On one strand of this target sits an arginine that the starting binder holds in two ways: a binder strand pairs with its backbone, while acidic side chains from a binder helix meet its positive charge. The target is a PH domain-containing protein from Pseudomonas, and the binder is a small protein of 82 residues.

Target sequence: MTPAEREHDAQLAEAYWATRERKTFAVDMAAGDGRKTTYHRTIYVRASTAQEATDWAREHRSMFNTPKQVGFRARLAGPMELGCTAR
Starting binder sequence: SLIVGFLIVPPDLSEKEQRIILQVAQILFEAVDSGEYDDEKIDAQVEALLKKNGVSDSFAKNVREQVRIFIKIYRREVAAQQ

Predicted complex (target, then binder):
Amino acid sequence: MTPAEREHDAQLAEAYWATRERKTFAVDMAAGDGRKTTYHRTIYVRASTAQEATDWAREHRSMFNTPKQVGFRARLAGPMELGCTAR
Amino acid sequence: SLIVGFLIVPPDLSEKEQRIILQVAQILFEAVDSGEYDDEKIDAQVEALLKKNGVSDSFAKNVREQVRIFIKIYRREVAAQQ
Repeated sequence: MTPAEREHDAQLAEAYWATRERKTFAVDMAAGDGRKTTYHRTIYVRASTAQEATDWAREHRSMFNTPKQVGFRARLAGPMELGCTAR
Repeated sequence: SLIVGFLIVPPDLSEKEQRIILQVAQILFEAVDSGEYDDEKIDAQVEALLKKNGVSDSFAKNVREQVRIFIKIYRREVAAQQ
């Protein structure tokens, strides 16, 4: 997806998940060397809150070959990203 | 309720392959959410999705491995709640 499409999908995500207690979060795991991103990976976690999704990713980080200084950013997964029809 | 994650296979996936693996993740997440978790039903749903999309044998093998890993982690987490 283009950056514009990602922004639009992020706007849709809140409404898409609004009626569900358990949601799909995308956890972006990223690291850099002060100039550029040197590691970036996205995993998907079904949880009730962004914090729960982030905590899960941190607990299981060895499965994703993350560098020591990786940052975790949880966001709702957008319906376009997931290839979903509305539910 | 259990918090479950799903790993996306590394970065050479096409947009089609990314959508398919995310649809597999949704099958797994819905099974956990419903409380009707059944390994044979999950396997059948995943195989139907792979067949419908006509994926390569290597991609299908990777997807099946990811599903097996998910099931193993899920079973471990369920056992730990007892």

That arginine is the target's Arg46. Next to it in sequence runs a stretch of strand, Arg41 to Ala47, with greasy and aromatic residues such as Ile43 and Tyr44, and two more arginines, Arg20 and Arg22, lie close by. The starting binder meets this surface with its N-terminal segment, residues 1 to 9, and with one face of its first helix. Everything below, shapes and verdicts alike, comes from computation; none of these binders has been made or put to the test. Each candidate changes the current lead, at first the starting design, and a swap is carried forward only if the prediction improves.

What happens if the smallest residue in the binder's strand becomes a long, charged one? The swap is Gly5Lys. Gly5 makes only slight contact with the target's Tyr44, Val45 and Trp56. The candidate is predicted to bind far more weakly, so the lead stays. The model no longer places the binder with confidence, so no new contacts can be read. A likely reason is size: there may be little room for a side chain here.

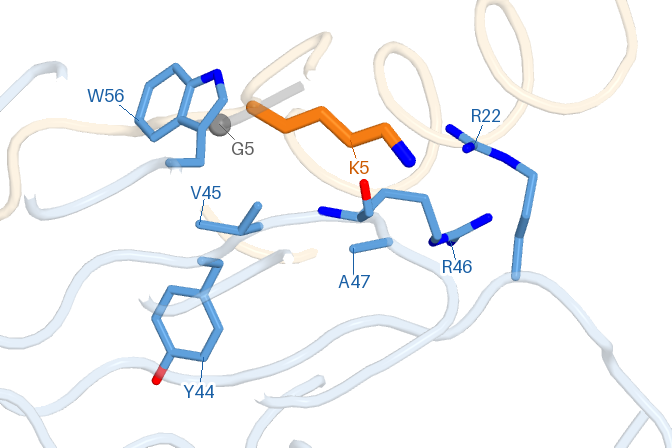
Gly5Lys laid onto the earlier design's pose, with the old side chain in gray, the new one in orange and target residues, including Tyr44, Val45 and Trp56, in blue. Here and below, any dashes link polar atoms that lie close in one sampled model; a bond that most other predictions lack is treated as absent in the text.

Can a loop position that lies against an aromatic ring take an acid instead? In Ile8Asp, the residue replaced is one that packs against the target's Tyr44. This candidate comes out behind in the prediction and is set aside. Asp8 now rests on the target's Ile43, and binder Ser1 loses its contact with the target's Arg22. Probably a charged group is a poor partner for greasy Ile43.

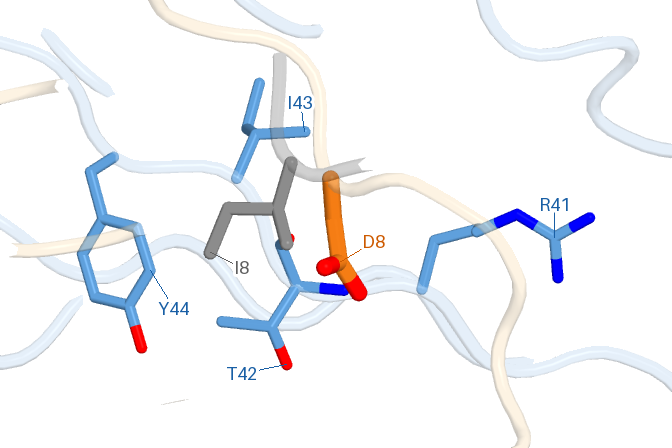
Ile8Asp beside the target's Arg41, Thr42, Ile43 and Tyr44.

Would a smaller, uncharged side chain suit position 5? Gly5Thr puts one where Gly5 lightly touches the target's Tyr44, Val45 and Trp56. Again the prediction is far weaker binding, and again the lead is kept. No reliable placement emerges for this candidate either. Since threonine has no charge, the shared problem with lysine is more likely the added bulk than the charge.

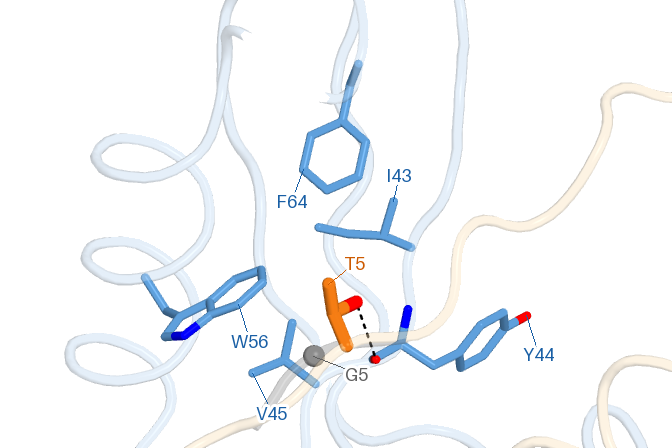
Gly5Thr near the target's Ile43, Tyr44, Val45, Trp56 and Phe64.

How much can one extra methyl group matter at the very start of the chain? Ser1Thr keeps the hydroxyl and adds that methyl; Ser1 packs against the target's Arg22. The candidate falls far behind in the prediction, and serine stays. Yet Thr1 still packs on Arg22. Elsewhere, binder Leu22 gains a contact with the target's Glu81, and binder Asp33 no longer packs on Arg46. These small shifts don't account for so large a drop.

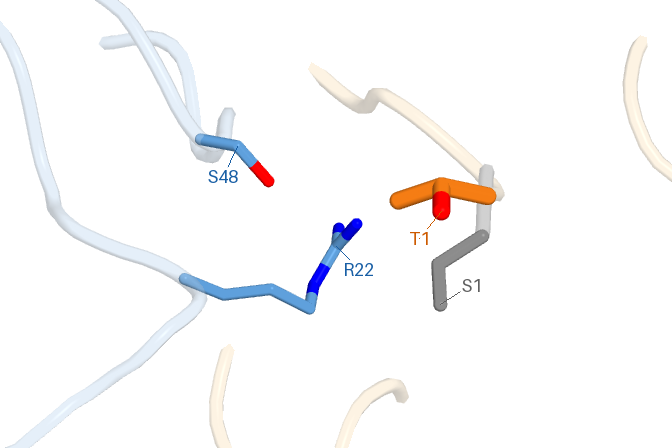
Ser1Thr beside the target's Arg22 and Ser48.

What does a negative charge do in the middle of the helix, at a position that hardly takes part? The swap is Gln26Glu, and Gln26 only grazes the target's Leu82 and Cys84. This candidate is predicted to bind more tightly, and it becomes the current lead. Glu26 forms a salt bridge with the target's Arg46, hydrogen-bonds to Thr24 and packs on Leu82, while binder Leu22 also reaches Glu81. The likely gain is from opposite charges meeting at Arg46.

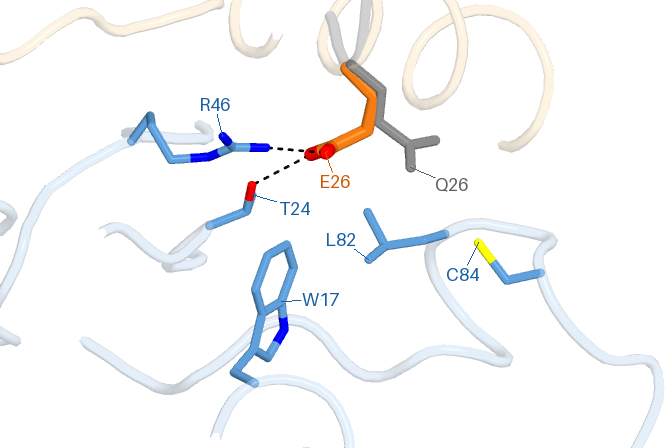
Gln26Glu with the target's Trp17, Thr24, Arg46, Leu82 and Cys84.

Is the charge at position 26 needed, or would a shorter polar group serve as well? Glu26Asn tests this where the glutamate holds Arg46 by a salt bridge, hydrogen-bonds to Thr24 and packs on Leu82, all on the target. The asparagine comes out behind in the prediction, so Glu26 remains. Only a slight contact with Arg46 is left. Asparagine is both shorter and neutral, so it can't form the salt bridge, and either difference may contribute.

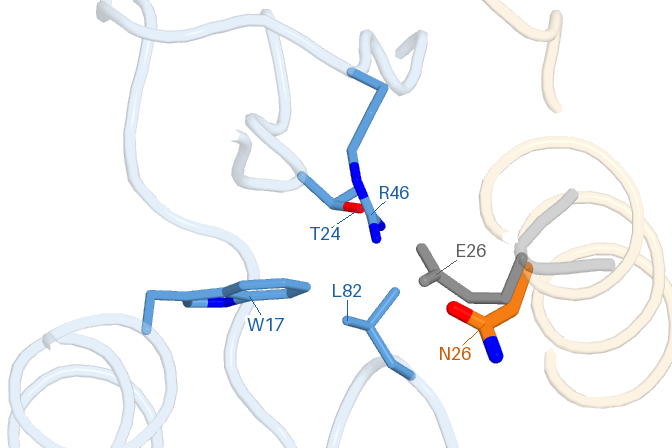
Glu26Asn with the target's Trp17, Thr24, Arg46 and Leu82.

Aromatic rings often stack well on arginine; could one replace an acid that sits between two of them? Asp33Tyr removes an aspartate that packs on the target's Arg22 and Arg46 and forms salt bridges with both. The prediction is much weaker binding, and the aspartate stays in the lead. Tyr33 does pack on the same two arginines, but the salt bridges are gone. Contact with the arginines, it seems, doesn't make up for the lost negative charge.

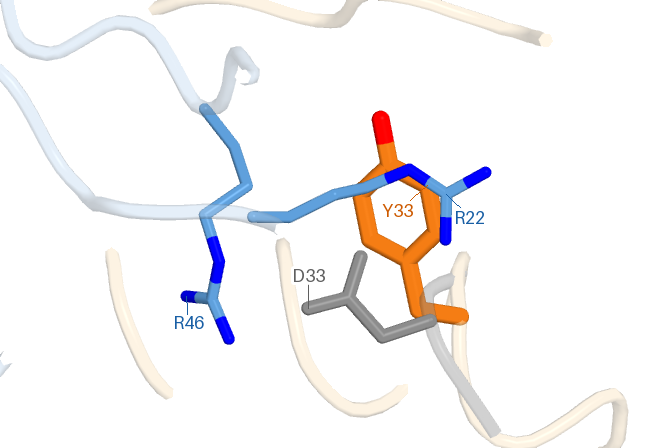
Asp33Tyr beside the target's Arg22 and Arg46.

What if the charge is reversed on the same face of the helix? Glu30Arg replaces a glutamate that forms salt bridges with the target's Arg20 and Arg46. With arginine there, the candidate is predicted to bind more weakly and is not kept. Arg30 makes only slight contact with Arg46, and binder Ile3 loses its backbone hydrogen bond to the target's Trp56. Like charges repel, which probably explains much of the loss.

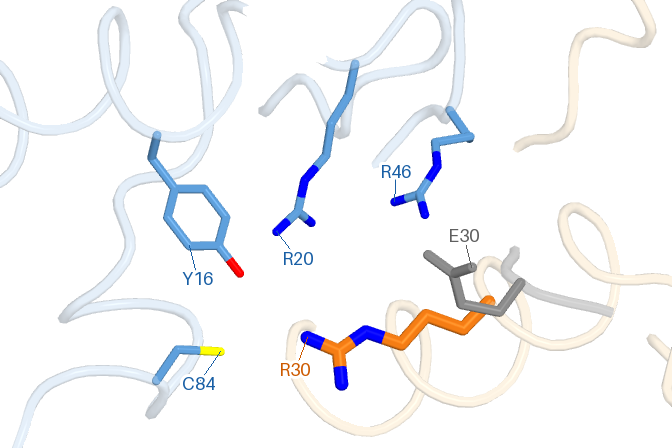
Glu30Arg near the target's Tyr16, Arg20, Arg46 and Cys84.

Is a large greasy side chain the best choice one turn before Glu26? Leu22Ala trims a leucine that packs on the target's Tyr44, Glu81 and Leu82. This candidate comes out ahead in the prediction and becomes the current lead. Ala22 still packs on Tyr44 and Glu81 but gives up Leu82, and Ile3's backbone hydrogen bond to Trp56 disappears. In exchange, binder Glu15 forms a salt bridge with the target's Arg6, the side chain of Gln18 hydrogen-bonds to the backbone of Thr42, and Ile21 packs on Tyr44. The smaller residue may let the helix settle so that its neighbors reach the target.

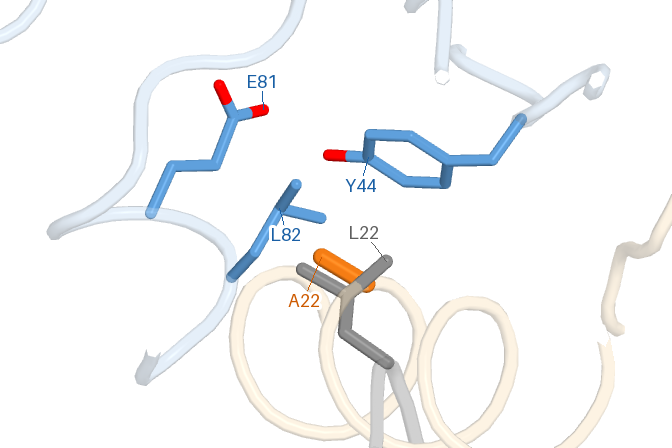
Leu22Ala with the target's Tyr44, Glu81 and Leu82.

Does the binder's strand depend on its backbone as well as its side chains? Phe6Pro probes a residue whose backbone pairs with that of the target's Tyr44. The candidate is predicted to bind far more weakly, and Phe6 is retained. Pro6 packs on the target's Ile43, Val45, Trp56 and Phe64, but the pairing with Tyr44 is lost, as are Glu15's salt bridge and Gln18's hydrogen bond. Proline has no backbone N-H, which makes it a poor fit for strand pairing, and new packing apparently doesn't compensate.

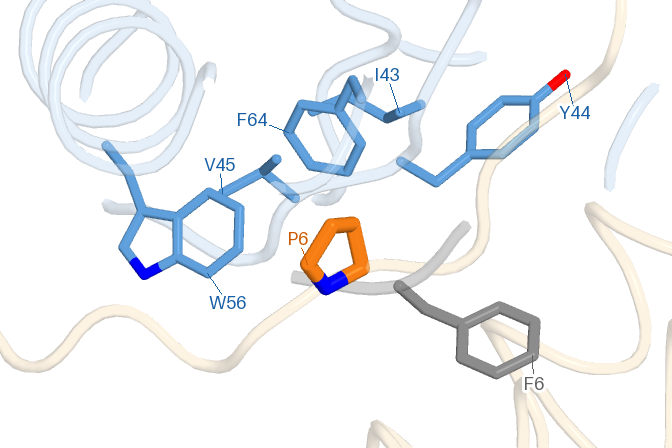
Phe6Pro among the target's Ile43, Tyr44, Val45, Trp56 and Phe64.

Does it matter if a side chain at the edge of the contact disappears altogether? Val9Gly removes a valine that only skims the target's Arg41 and Met63. The prediction hardly moves, and with no gain to carry forward, the valine stays. Gly9 makes a backbone hydrogen bond to Arg41. That new bond may offset the small loss of side-chain contact.

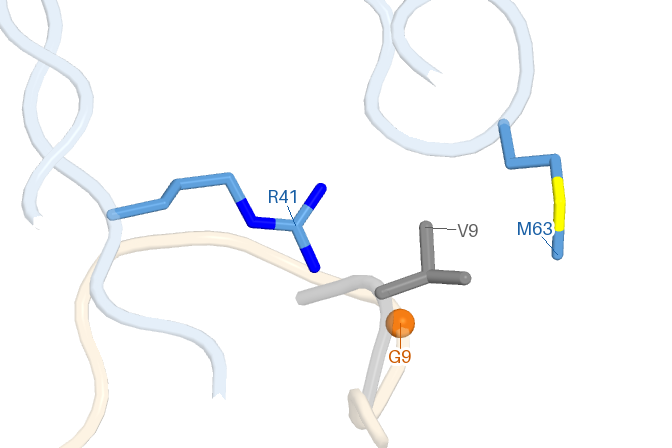
Val9Gly beside the target's Arg41 and Met63.

Can a polar side chain replace a greasy one in the strand that pairs with Arg46? In Val4Asn, the valine's listed role is backbone pairing with that target residue. The candidate is predicted to bind about as well as the lead, which therefore stands. The pairing survives, and Asn4 adds a side-chain hydrogen bond to the target's Arg22. Nearby contacts are reshuffled: Ser1 gains a backbone hydrogen bond to Trp56 and Leu2 packs on His60, while Leu2 loses its backbone bond to Arg22 and Ile3 its packing on Ala47 and Glu52. Gains and losses seem to balance.

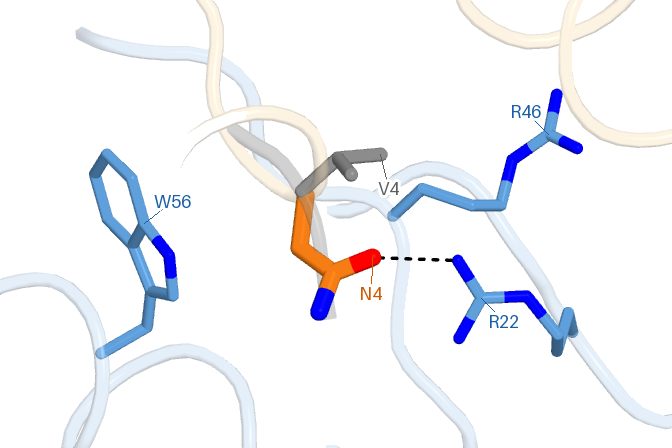
Val4Asn with the target's Arg22, Arg46 and Trp56.

What does the helix's large aromatic residue contribute? Phe29Lys exchanges it for a flexible, positively charged chain; Phe29 packs on the target's Thr24, Tyr44, Val45 and Arg46. The candidate drops far behind in the prediction, leaving the lead unchanged. Its placement on the target is no longer trustworthy, so there are no contacts to compare. Lysine can't supply the same broad greasy surface, and its charge is the same as that of Arg46.

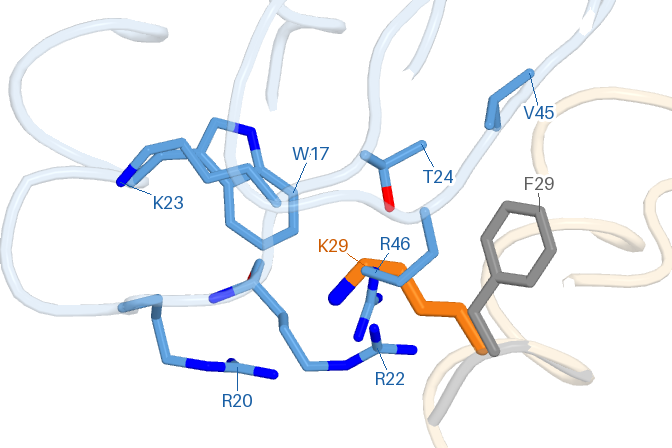
Phe29Lys laid onto the earlier design's pose, near target residues including Thr24, Val45 and Arg46.

With alanine now at position 22, might a long chain reach toward the acid nearby? Ala22Lys extends a residue that packs on the target's Tyr44 and Glu81. Much weaker binding is predicted, and the alanine is kept. Lys22 packs on Tyr44, Glu81 and Leu82, Ile3 regains its backbone bond to Trp56, and binder Ile73 packs on Met63. But Glu15's salt bridge, Gln18's hydrogen bond and Ile21's packing on Tyr44 all vanish. The longer side chain may hold the helix away from the position that allowed them.

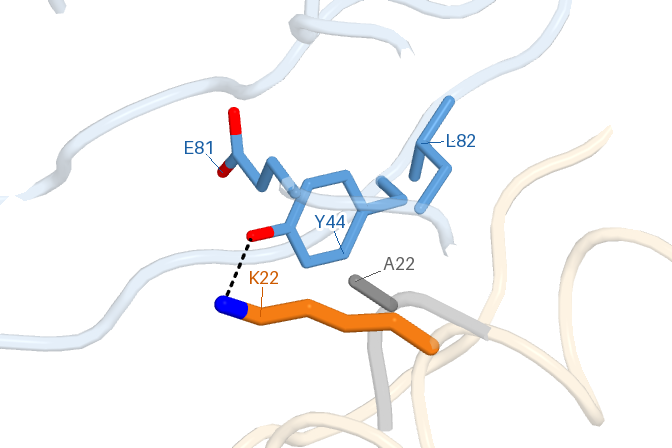
Ala22Lys with the target's Tyr44, Glu81 and Leu82.

How particular is the site about the shape of a greasy side chain at position 7? Leu7Met trades a branched chain for a more flexible one, where Leu7 packs on the target's Ile43 and Phe64. The two designs are nearly level in the prediction, so leucine remains. Met7 keeps Phe64 and exchanges Ile43 for Met63. Both side chains are greasy and similar in size, which fits the small effect.

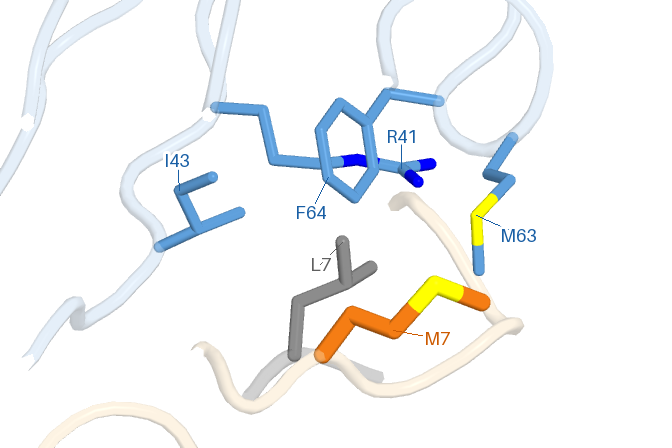
Leu7Met near the target's Arg41, Ile43, Met63 and Phe64.

If acids do well near Arg46, would one also work at position 29? Phe29Glu places a negative charge where the phenylalanine packs on the target's Thr24, Tyr44, Val45 and Arg46. It is predicted to bind far more weakly, and Phe29 stays. Here too the model finds no placement it can trust. As lysine fared just as badly, the likelier cause is loss of the greasy aromatic surface, not the sign of the charge.

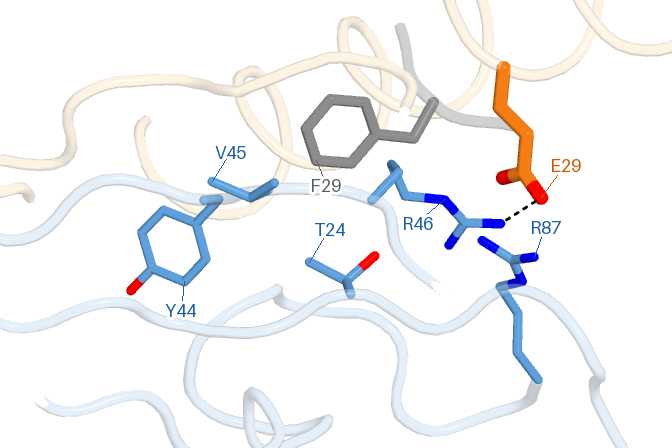
Phe29Glu near the target's Thr24, Tyr44, Val45, Arg46 and Arg87.

Could an even larger ring succeed at position 33? Asp33Trp replaces the aspartate that packs on the target's Arg22 and forms salt bridges with Arg22 and Arg46. The candidate lands far behind in the prediction, and the acid is kept. Trp33 packs on both arginines but, like tyrosine, forms no salt bridge. The missing negative charge is again the simplest explanation.

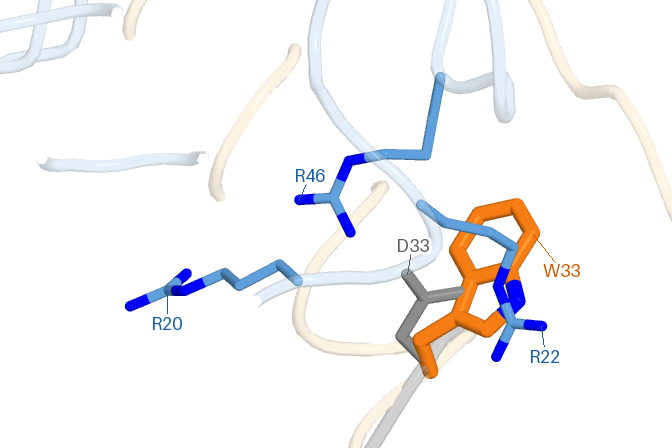
Asp33Trp with the target's Arg20, Arg22 and Arg46.

Would a bigger greasy residue fill the area around Trp56 better? Ile3Phe enlarges a side chain that packs on the target's Ala47, Glu52 and Trp56. This candidate is predicted to bind more weakly, so isoleucine holds its place. Phe3 leaves those three residues and makes only slight contact with Arg22. Val4's backbone pairing with Arg46 and Gln18's hydrogen bond to Thr42 are also lost. Phenylalanine may simply be too large for the space isoleucine occupies.

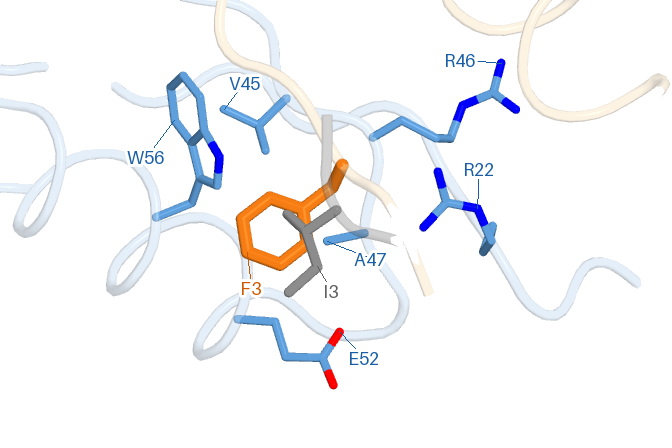
Ile3Phe among the target's Arg22, Val45, Arg46, Ala47, Glu52 and Trp56.

The best design overall is the starting binder with Leu22Ala/Gln26Glu, and it is predicted to bind far more tightly than the start.

Final binder sequence: SLIVGFLIVPPDLSEKEQRIIAQVAEILFEAVDSGEYDDEKIDAQVEALLKKNGVSDSFAKNVREQVRIFIKIYRREVAAQQ

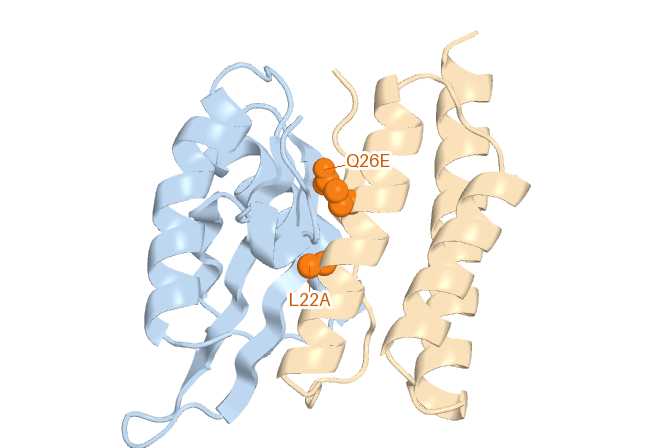
The whole final complex, with the target in pale blue, the binder in pale orange and the side chains that differ from the start, at positions 22 and 26, as orange spheres.

What, then, does this target want from a binder? The predictions favor negative charge facing its arginines. On the binder's first helix, Glu26 and Glu30 meet Arg46, with Glu30 also reaching Arg20, and Asp33 meets Arg22 and Arg46. Losing the acid hurt at all three positions, and at 33 even large aromatic rings that touched the same arginines were no substitute.

Between these acids, position 29 calls for a greasy aromatic residue against Tyr44 and Val45; charge of either sign failed there. Position 22 favors a small residue. Alanine outranked both leucine and lysine, perhaps because it lets Glu15, Gln18 and Ile21 make their contacts.

In the N-terminal segment, the predictions favor an unbroken strand that pairs with Tyr44 and Arg46, so proline at position 6 is best avoided. Glycine suits position 5, where both larger residues failed. Isoleucine suits position 3, where phenylalanine lost the contacts around Trp56, and a greasy residue is the better choice at position 8, where an acid was worse. Positions 4, 7 and 9 look more forgiving, at least for the one swap tried at each. Serine is the safer choice at position 1, though the contacts don't show why.

The things to avoid, then, are positive charge facing the arginines, added bulk at positions 5 and 22, and any trade of a salt bridge or strand pairing for packing alone.